# Design review: a minibinder against a RelE/StbE family toxin

The target is a RelE/StbE family addiction module toxin.

Target sequence: MAPTTYDIYYTVQAAEARDRLDDRQRNAFDKGMAMLARDPFLSVSRPISSTGDDRTIRLTQNILVEYTVSRGRLLIFIVEVFNDKDVLITEE

Starting binder sequence: SRELRRQLRELKLAARRTLAAMLRALIRASGESGSGEEALGGDRYGDYTNVLDHPNPRIARLARAIDTHIRESERAIRALQRKVDQ

A model of the two together, with the target as the first chain:
Amino acid sequence: MAPTTYDIYYTVQAAEARDRLDDRQRNAFDKGMAMLARDPFLSVSRPISSTGDDRTIRLTQNILVEYTVSRGRLLIFIVEVFNDKDVLITEE
Amino acid sequence: SRELRRQLRELKLAARRTLAAMLRALIRASGESGSGEEALGGDRYGDYTNVLDHPNPRIARLARAIDTHIRESERAIRALQRKVDQ
């Protein structure tokens, strides 16, 4: 039996953060999402809830993704995409 | 000042962490009800405003709490940003 691929959905906030990523960050993000779609429970992913369904994964030094998994529906909800650039204050 | 910039960064991070926790709670409550997950996961995914008046009061209260949090945090961030810009 071939492994099932999860569908990935985004909150509005996560989609906006994804859309602000530069080309290099977006490429790393897209590769990370392809990996998650095949297995949202990758060993490099860290659980943040007791069920293990709420998780984080760090894709680059500056990008941390929080997501939750609906196993019964084969869905991944990307709840937030943290990019250090979104919270940095330029001095100029 | 450098301390104001640090405070602004911390406020943005705290607001985003709280929002993420509230969104996770809404998604879970929606899945538990059996109908709300579809509203959040359909073609128009992730818009908590679709469920502000949801018939399940737990879902509606969570959506309204998210809306309030977003408004309050945006206001606080704008106020601190103005101080940083001075």

All structures and binding outcomes here are computed predictions, and none comes from an experiment.

## 1. A20Y

A20Y, in the binder's first helix, is predicted to weaken binding greatly. The alanine just grazes target E66, V79 and E80, and with tyrosine the model cannot place the binder reliably. There is probably too little room for an aromatic ring.

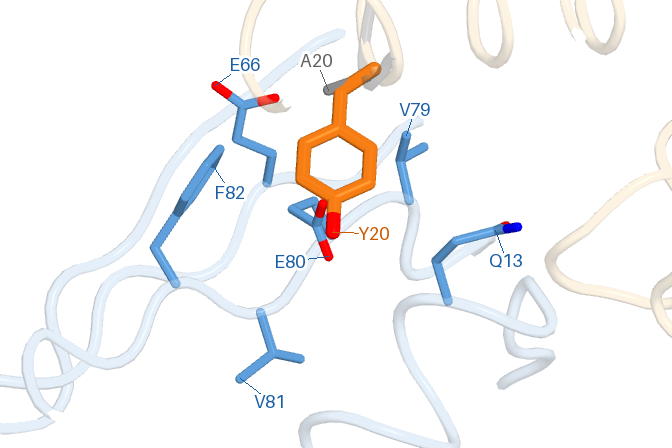
A20Y overlaid on the parent's pose, with the old side chain gray, the new one orange, and target residues, including E66, V79 and E80, blue. These views use one predicted model apiece and draw its polar contacts as dashes; the discussion ignores those that don't recur across predictions.

## 2. L19N

The L19N variant is less likely to bind, by the model. This first-helix leucine rests against target Q13, while asparagine yields no dependable binding arrangement. Although glutamine is polar, its methylene groups may be better covered by leucine.

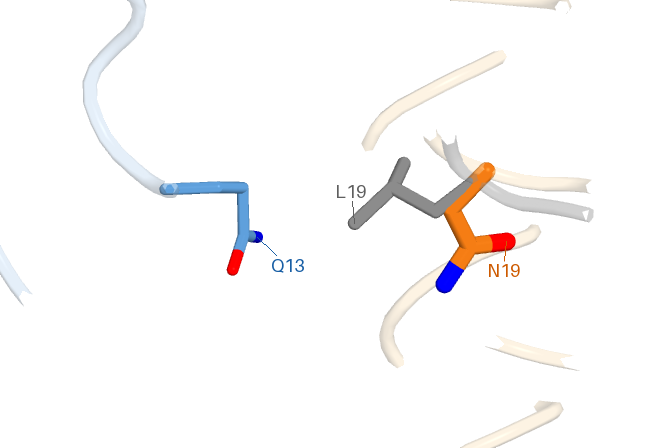
L19N beside target Q13.

## 3. Y45Q

Y45Q, in a binder loop, leaves predicted binding about the same. Tyrosine lies against target Y10, whereas glutamine only brushes Y10 and its neighbors. Contacts with target I89 and F77 also lapse elsewhere. The ring appears dispensable in this parent sequence, which is kept.

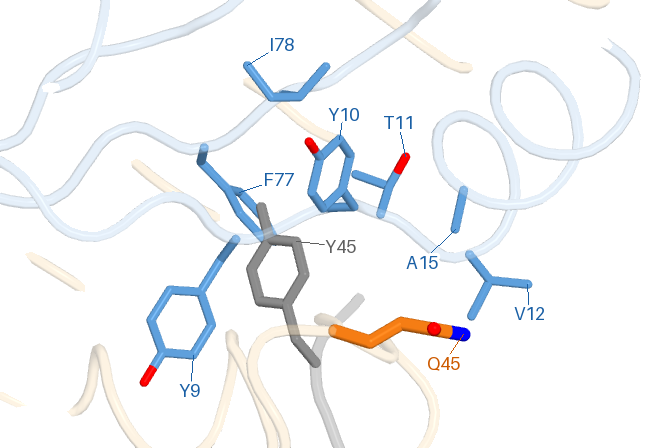
Y45Q near target Y9, Y10, V12 and A15.

## 4. I27V

I27V brings a predicted loss. From the first helix, isoleucine reaches the target's strand residues T68 and F77, but the valine variant has no trustworthy modelled complex. Valine is similarly branched and hydrophobic, so its shorter reach is the likely cause.

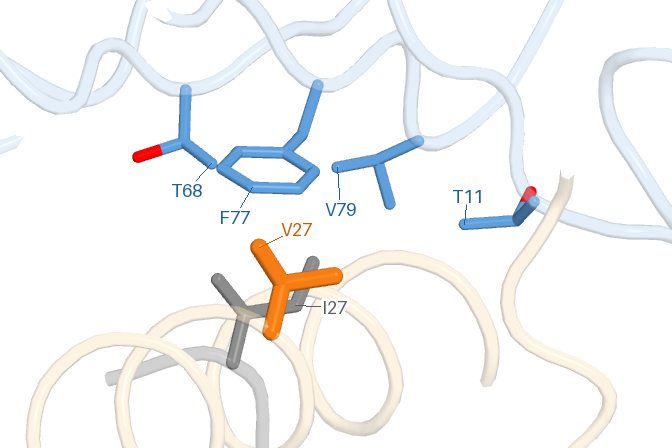
I27V with target T11, T68, F77 and V79.

## 5. R24N

R24N is predicted to diminish binding. This first-helix arginine lies along target D54 and V79 and forms a salt bridge with target E66. The variant cannot be positioned with confidence, plausibly because asparagine supplies neither the length nor the charge for this acidic patch.

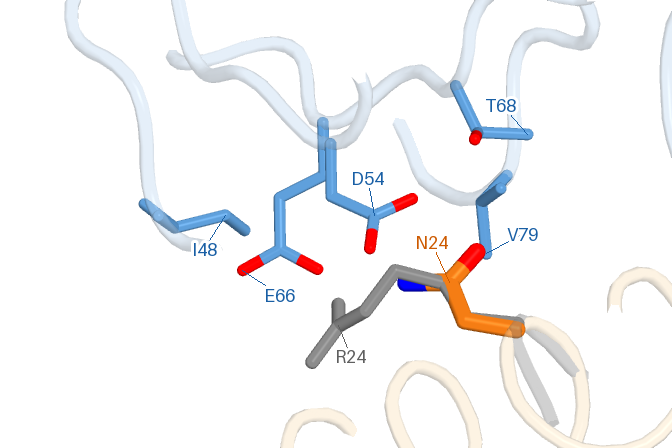
R24N overlaid on the parent's pose, near target D54, E66 and V79.

## 6. R5M

R5M, early in the first helix, makes little difference to predicted binding and is not retained. Methionine meets target I89 as arginine does, suggesting that this contact needs a long, flexible chain more than a charge. Elsewhere, binder E37 trades target F77 for L75.

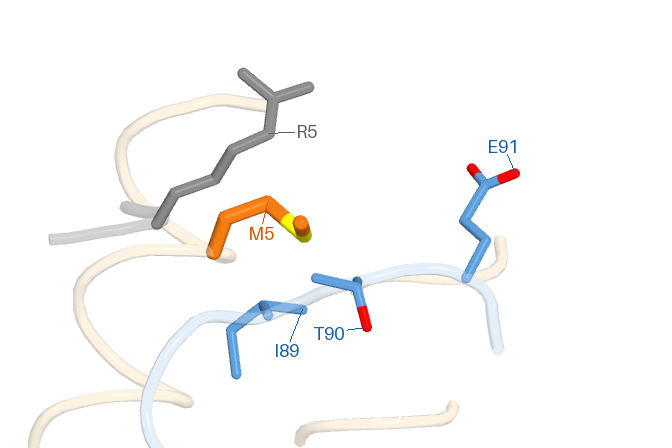
R5M beside target I89, T90 and E91.

## 7. R24G

With R24G, the predicted loss is large. Glycine removes the side chain that engages target D54, E66 and V79, and no reliable complex emerges. It also tends to destabilize helices, which may explain why it fares worse than asparagine.

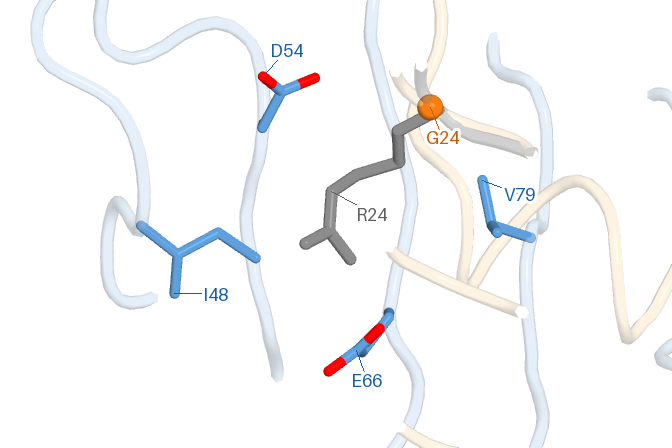
R24G overlaid on the parent's pose, with target D54, E66 and V79.

## 8. G46F

G46F is predicted to strengthen binding greatly. The loop glycine makes a backbone hydrogen bond with target V12. Phenylalanine keeps it, adds another to the backbone of target Y10, and settles against target T11 and F77. The ring probably buries nonpolar surface while steadying the loop along the target's strand. This variant becomes the parent sequence.

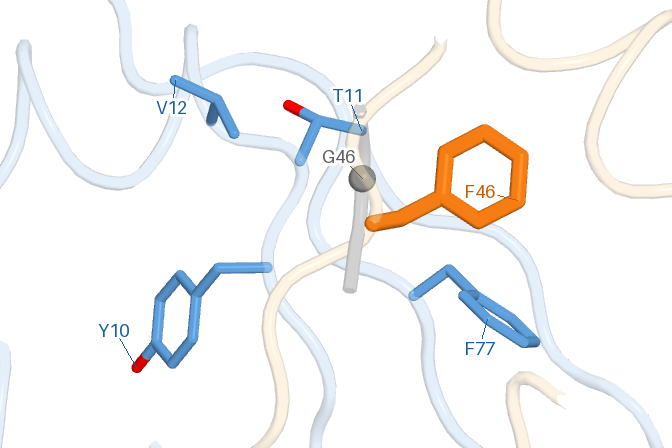
G46F with target Y10, T11, V12 and F77.

## 9. G31A

Predicted binding is essentially unchanged by G31A, which is set aside. The first-helix glycine skims target R73, while alanine has no lasting contact. Binder R24 gains a salt bridge to target D54 and binder K12 loses target V87, changes that may offset each other.

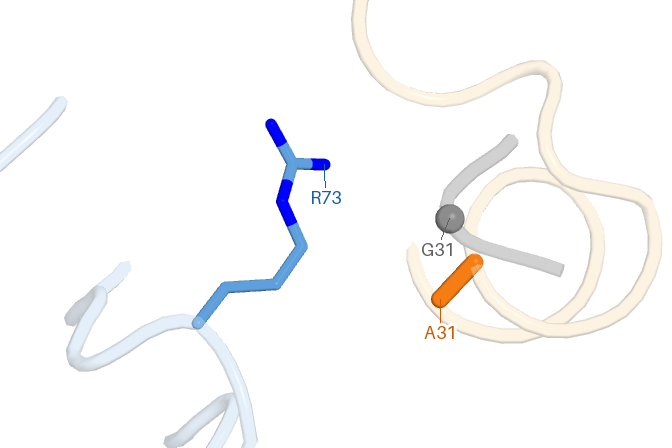
G31A near target R73.

## 10. E37M

E37M, in the second helix, is neutral by the model. Although E37 pairs with target R73 in the starting design, it has no stable partner in the current parent sequence, and methionine only grazes target L75. Little seems to depend on this side chain, and glutamate stays.

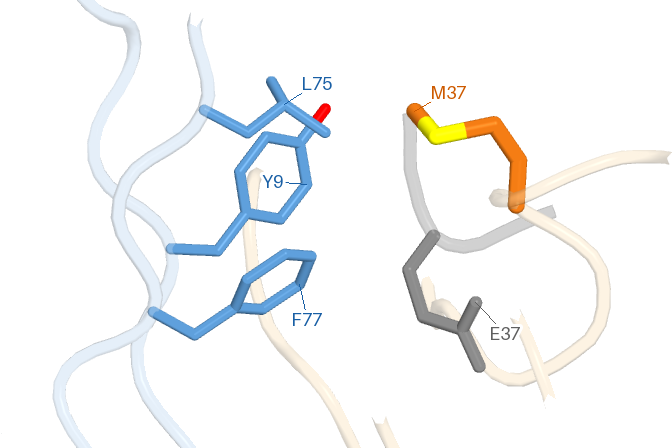
E37M with target Y9, L75 and F77.

## 11. R5L

R5L makes the design much less likely to bind, by the model. Arginine's contact with target I89 gives way to a faint touch on L88, and the binder shifts. Binder L8 loses target I89 and binder R16 loses its salt bridge to target D86, although binder R24 gains one to target D54. Since methionine is tolerated, albeit in an earlier parent sequence, leucine's shorter, branched shape is a likelier cause than the missing charge.

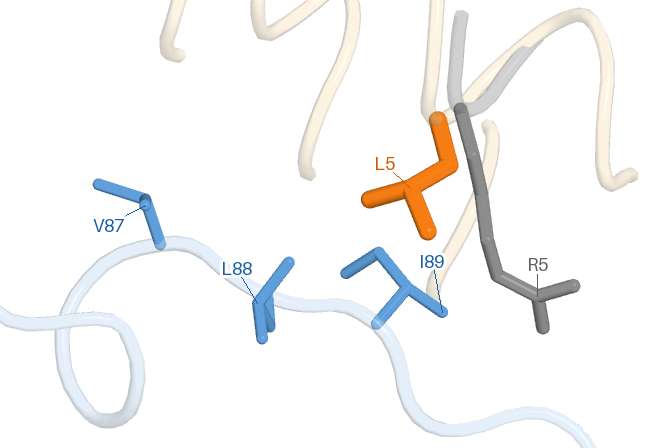
R5L near target V87, L88 and I89, with the parent overlaid on the variant's pose.

## 12. G36L

G36L is predicted to boost binding. Glycine at this second-helix position makes no persistent contact, whereas leucine sits against target R73 and F77, probably extending the nonpolar cover around that ring. Elsewhere, binder R16 and I27 gain packing with target D86 and T68, respectively, and binder R24 adds a salt bridge to target D54, while binder L23 loses target V79. G36L joins G46F in the parent sequence.

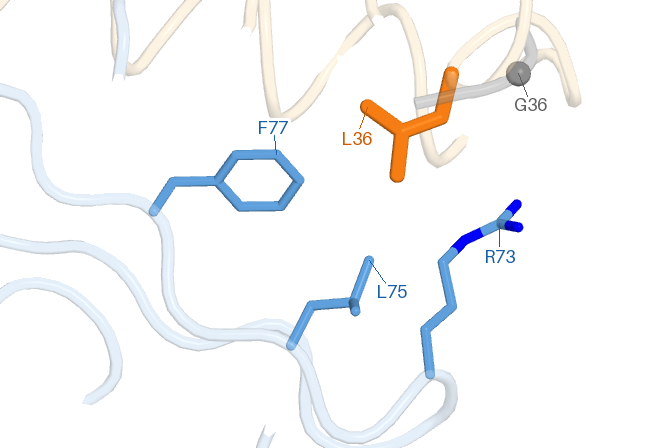
G36L with target R73, L75 and F77.

## 13. I27K

I27K produces a large predicted loss. Lysine still reaches target T68 and F77 and even adds a hydrogen bond to target S70, but partly burying a charge beside F77 may cost more than that bond returns. Binder L13, R16 and G31 also lose interactions with target F82, D86 and R73, respectively, though binder L23 regains target V79. Together with I27V, this suggests that both reach and hydrophobicity matter.

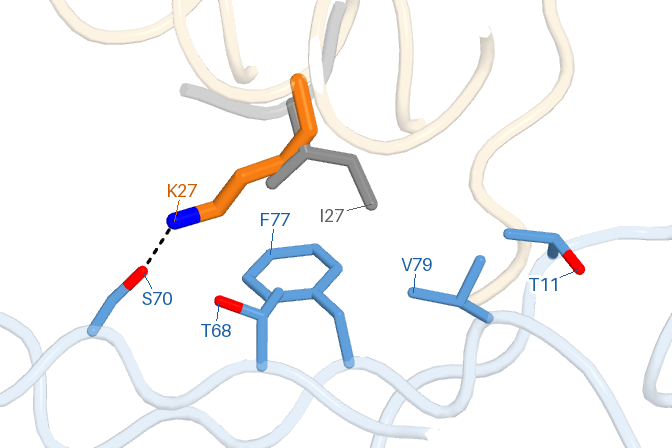
I27K with target T68, S70 and F77.

## 14. R24L+E37D

R24L+E37D is predicted to weaken binding. Leucine stays against target D54 but cannot form arginine's salt bridges to D54 and E66. Neither acid at binder position 37 holds a steady contact, and some packing with target T68, F82 and D86 disappears elsewhere. R24L is the likelier culprit, in line with the other mutations there, but this variant does not isolate it.

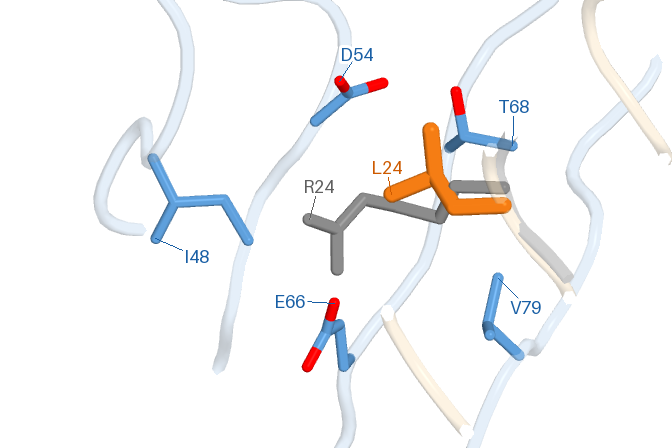
R24L with target D54, E66 and V79.

## 15. R44M

R44M has no appreciable effect on predicted binding and is not carried forward. At this loop position, both residues lean on target Y9 and make a backbone hydrogen bond with target Y10. Neither interaction requires a charge, which may explain the tolerance.

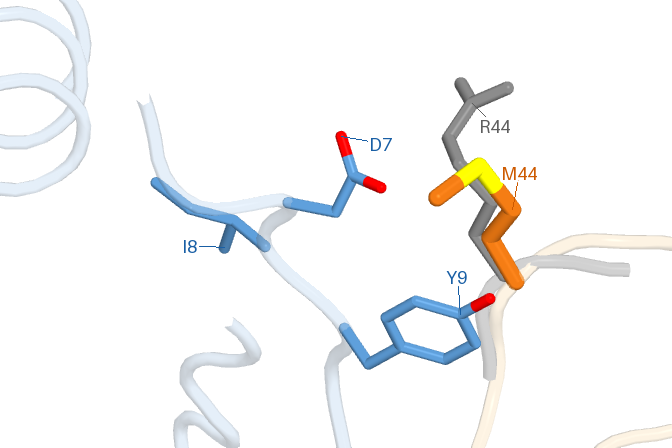
R44M beside target D7, I8 and Y9.

## 16. R16K+T49R

R16K+T49R gives a predicted gain. In the first helix, lysine preserves the salt bridge to target E80 and the hydrogen bond to the target's V81 backbone, and remains near the like-charged target R20. It gives up target D86 and lies against E80 and F82 instead. In the loop, R49 only brushes target V12, where threonine has no steady contact. Binder R9, R17 and A20 newly meet target L88, F82 and E80, respectively, while binder I27 loses target T68. The helix may seat better, but neither mutation can be credited alone. Both enter the parent sequence.

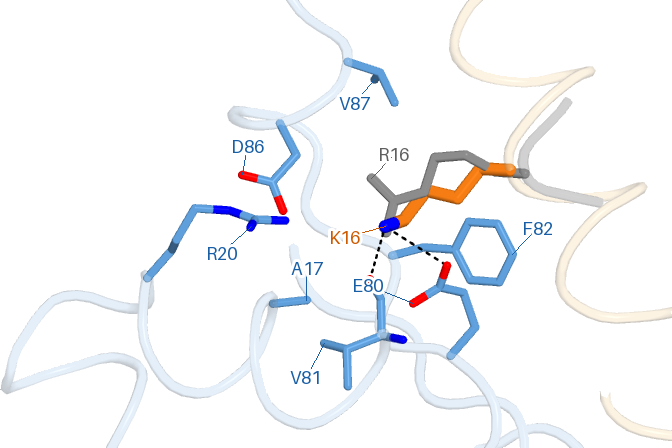
R16K with target R20, E80, V81, F82 and D86.

## 17. D43F

The D43F variant is about as likely to bind as the parent sequence, by the model, and is not adopted. The loop aspartate scarcely reaches target Y9, and phenylalanine finds no lasting partner, so the ring probably has no target surface to cover.

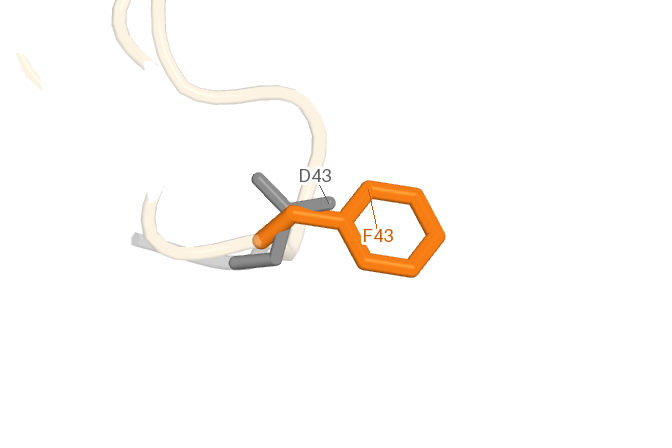
D43F, with no target residue close enough to be drawn.

## The final design

The best design overall carries R16K+G36L+G46F+T49R and is predicted to bind much more strongly than the starting design, with a confidently modelled interface.

Final binder sequence: SRELRRQLRELKLAAKRTLAAMLRALIRASGESGSLEEALGGDRYFDYRNVLDHPNPRIARLARAIDTHIRESERAIRALQRKVDQ

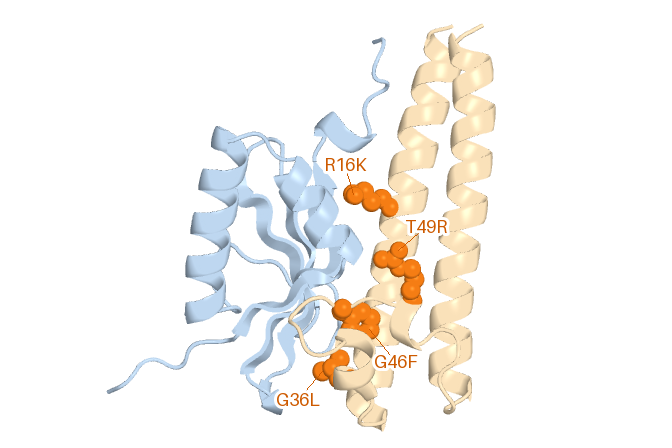
The final complex, with the target pale blue, the binder pale orange, and side chains that differ from the start as orange spheres.

## What this target wants from a binder

The predictions favor hydrophobic cover around target F77, supplied by binder F46, L36 and I27. Phenylalanine at 46 brings the largest predicted gain, with its backbone hydrogen-bonded to target Y10 and V12. At binder position 27, both the shorter valine and the charged lysine are disfavored.

Along the binder's first helix, the model prefers long, positive side chains facing the target's acids: arginine at 24 for D54 and E66, and a basic residue at 16 for E80. The preference for lysine there is seen only alongside T49R. Between them, it favors leucine at 19 against target Q13 and a small residue at 20. Binder position 5 appears to need a long chain, arginine or methionine, to reach target I89.

The predictions argue against a bulky ring at binder position 20, a shorter neutral residue at 24, asparagine at 19 and leucine at 5. The single mutations tried at binder positions 31, 37, 43, 44 and 45 change little, although Y45Q is tested only before G46F, and the final Y45 also touches target A15 and hydrogen-bonds to target R18.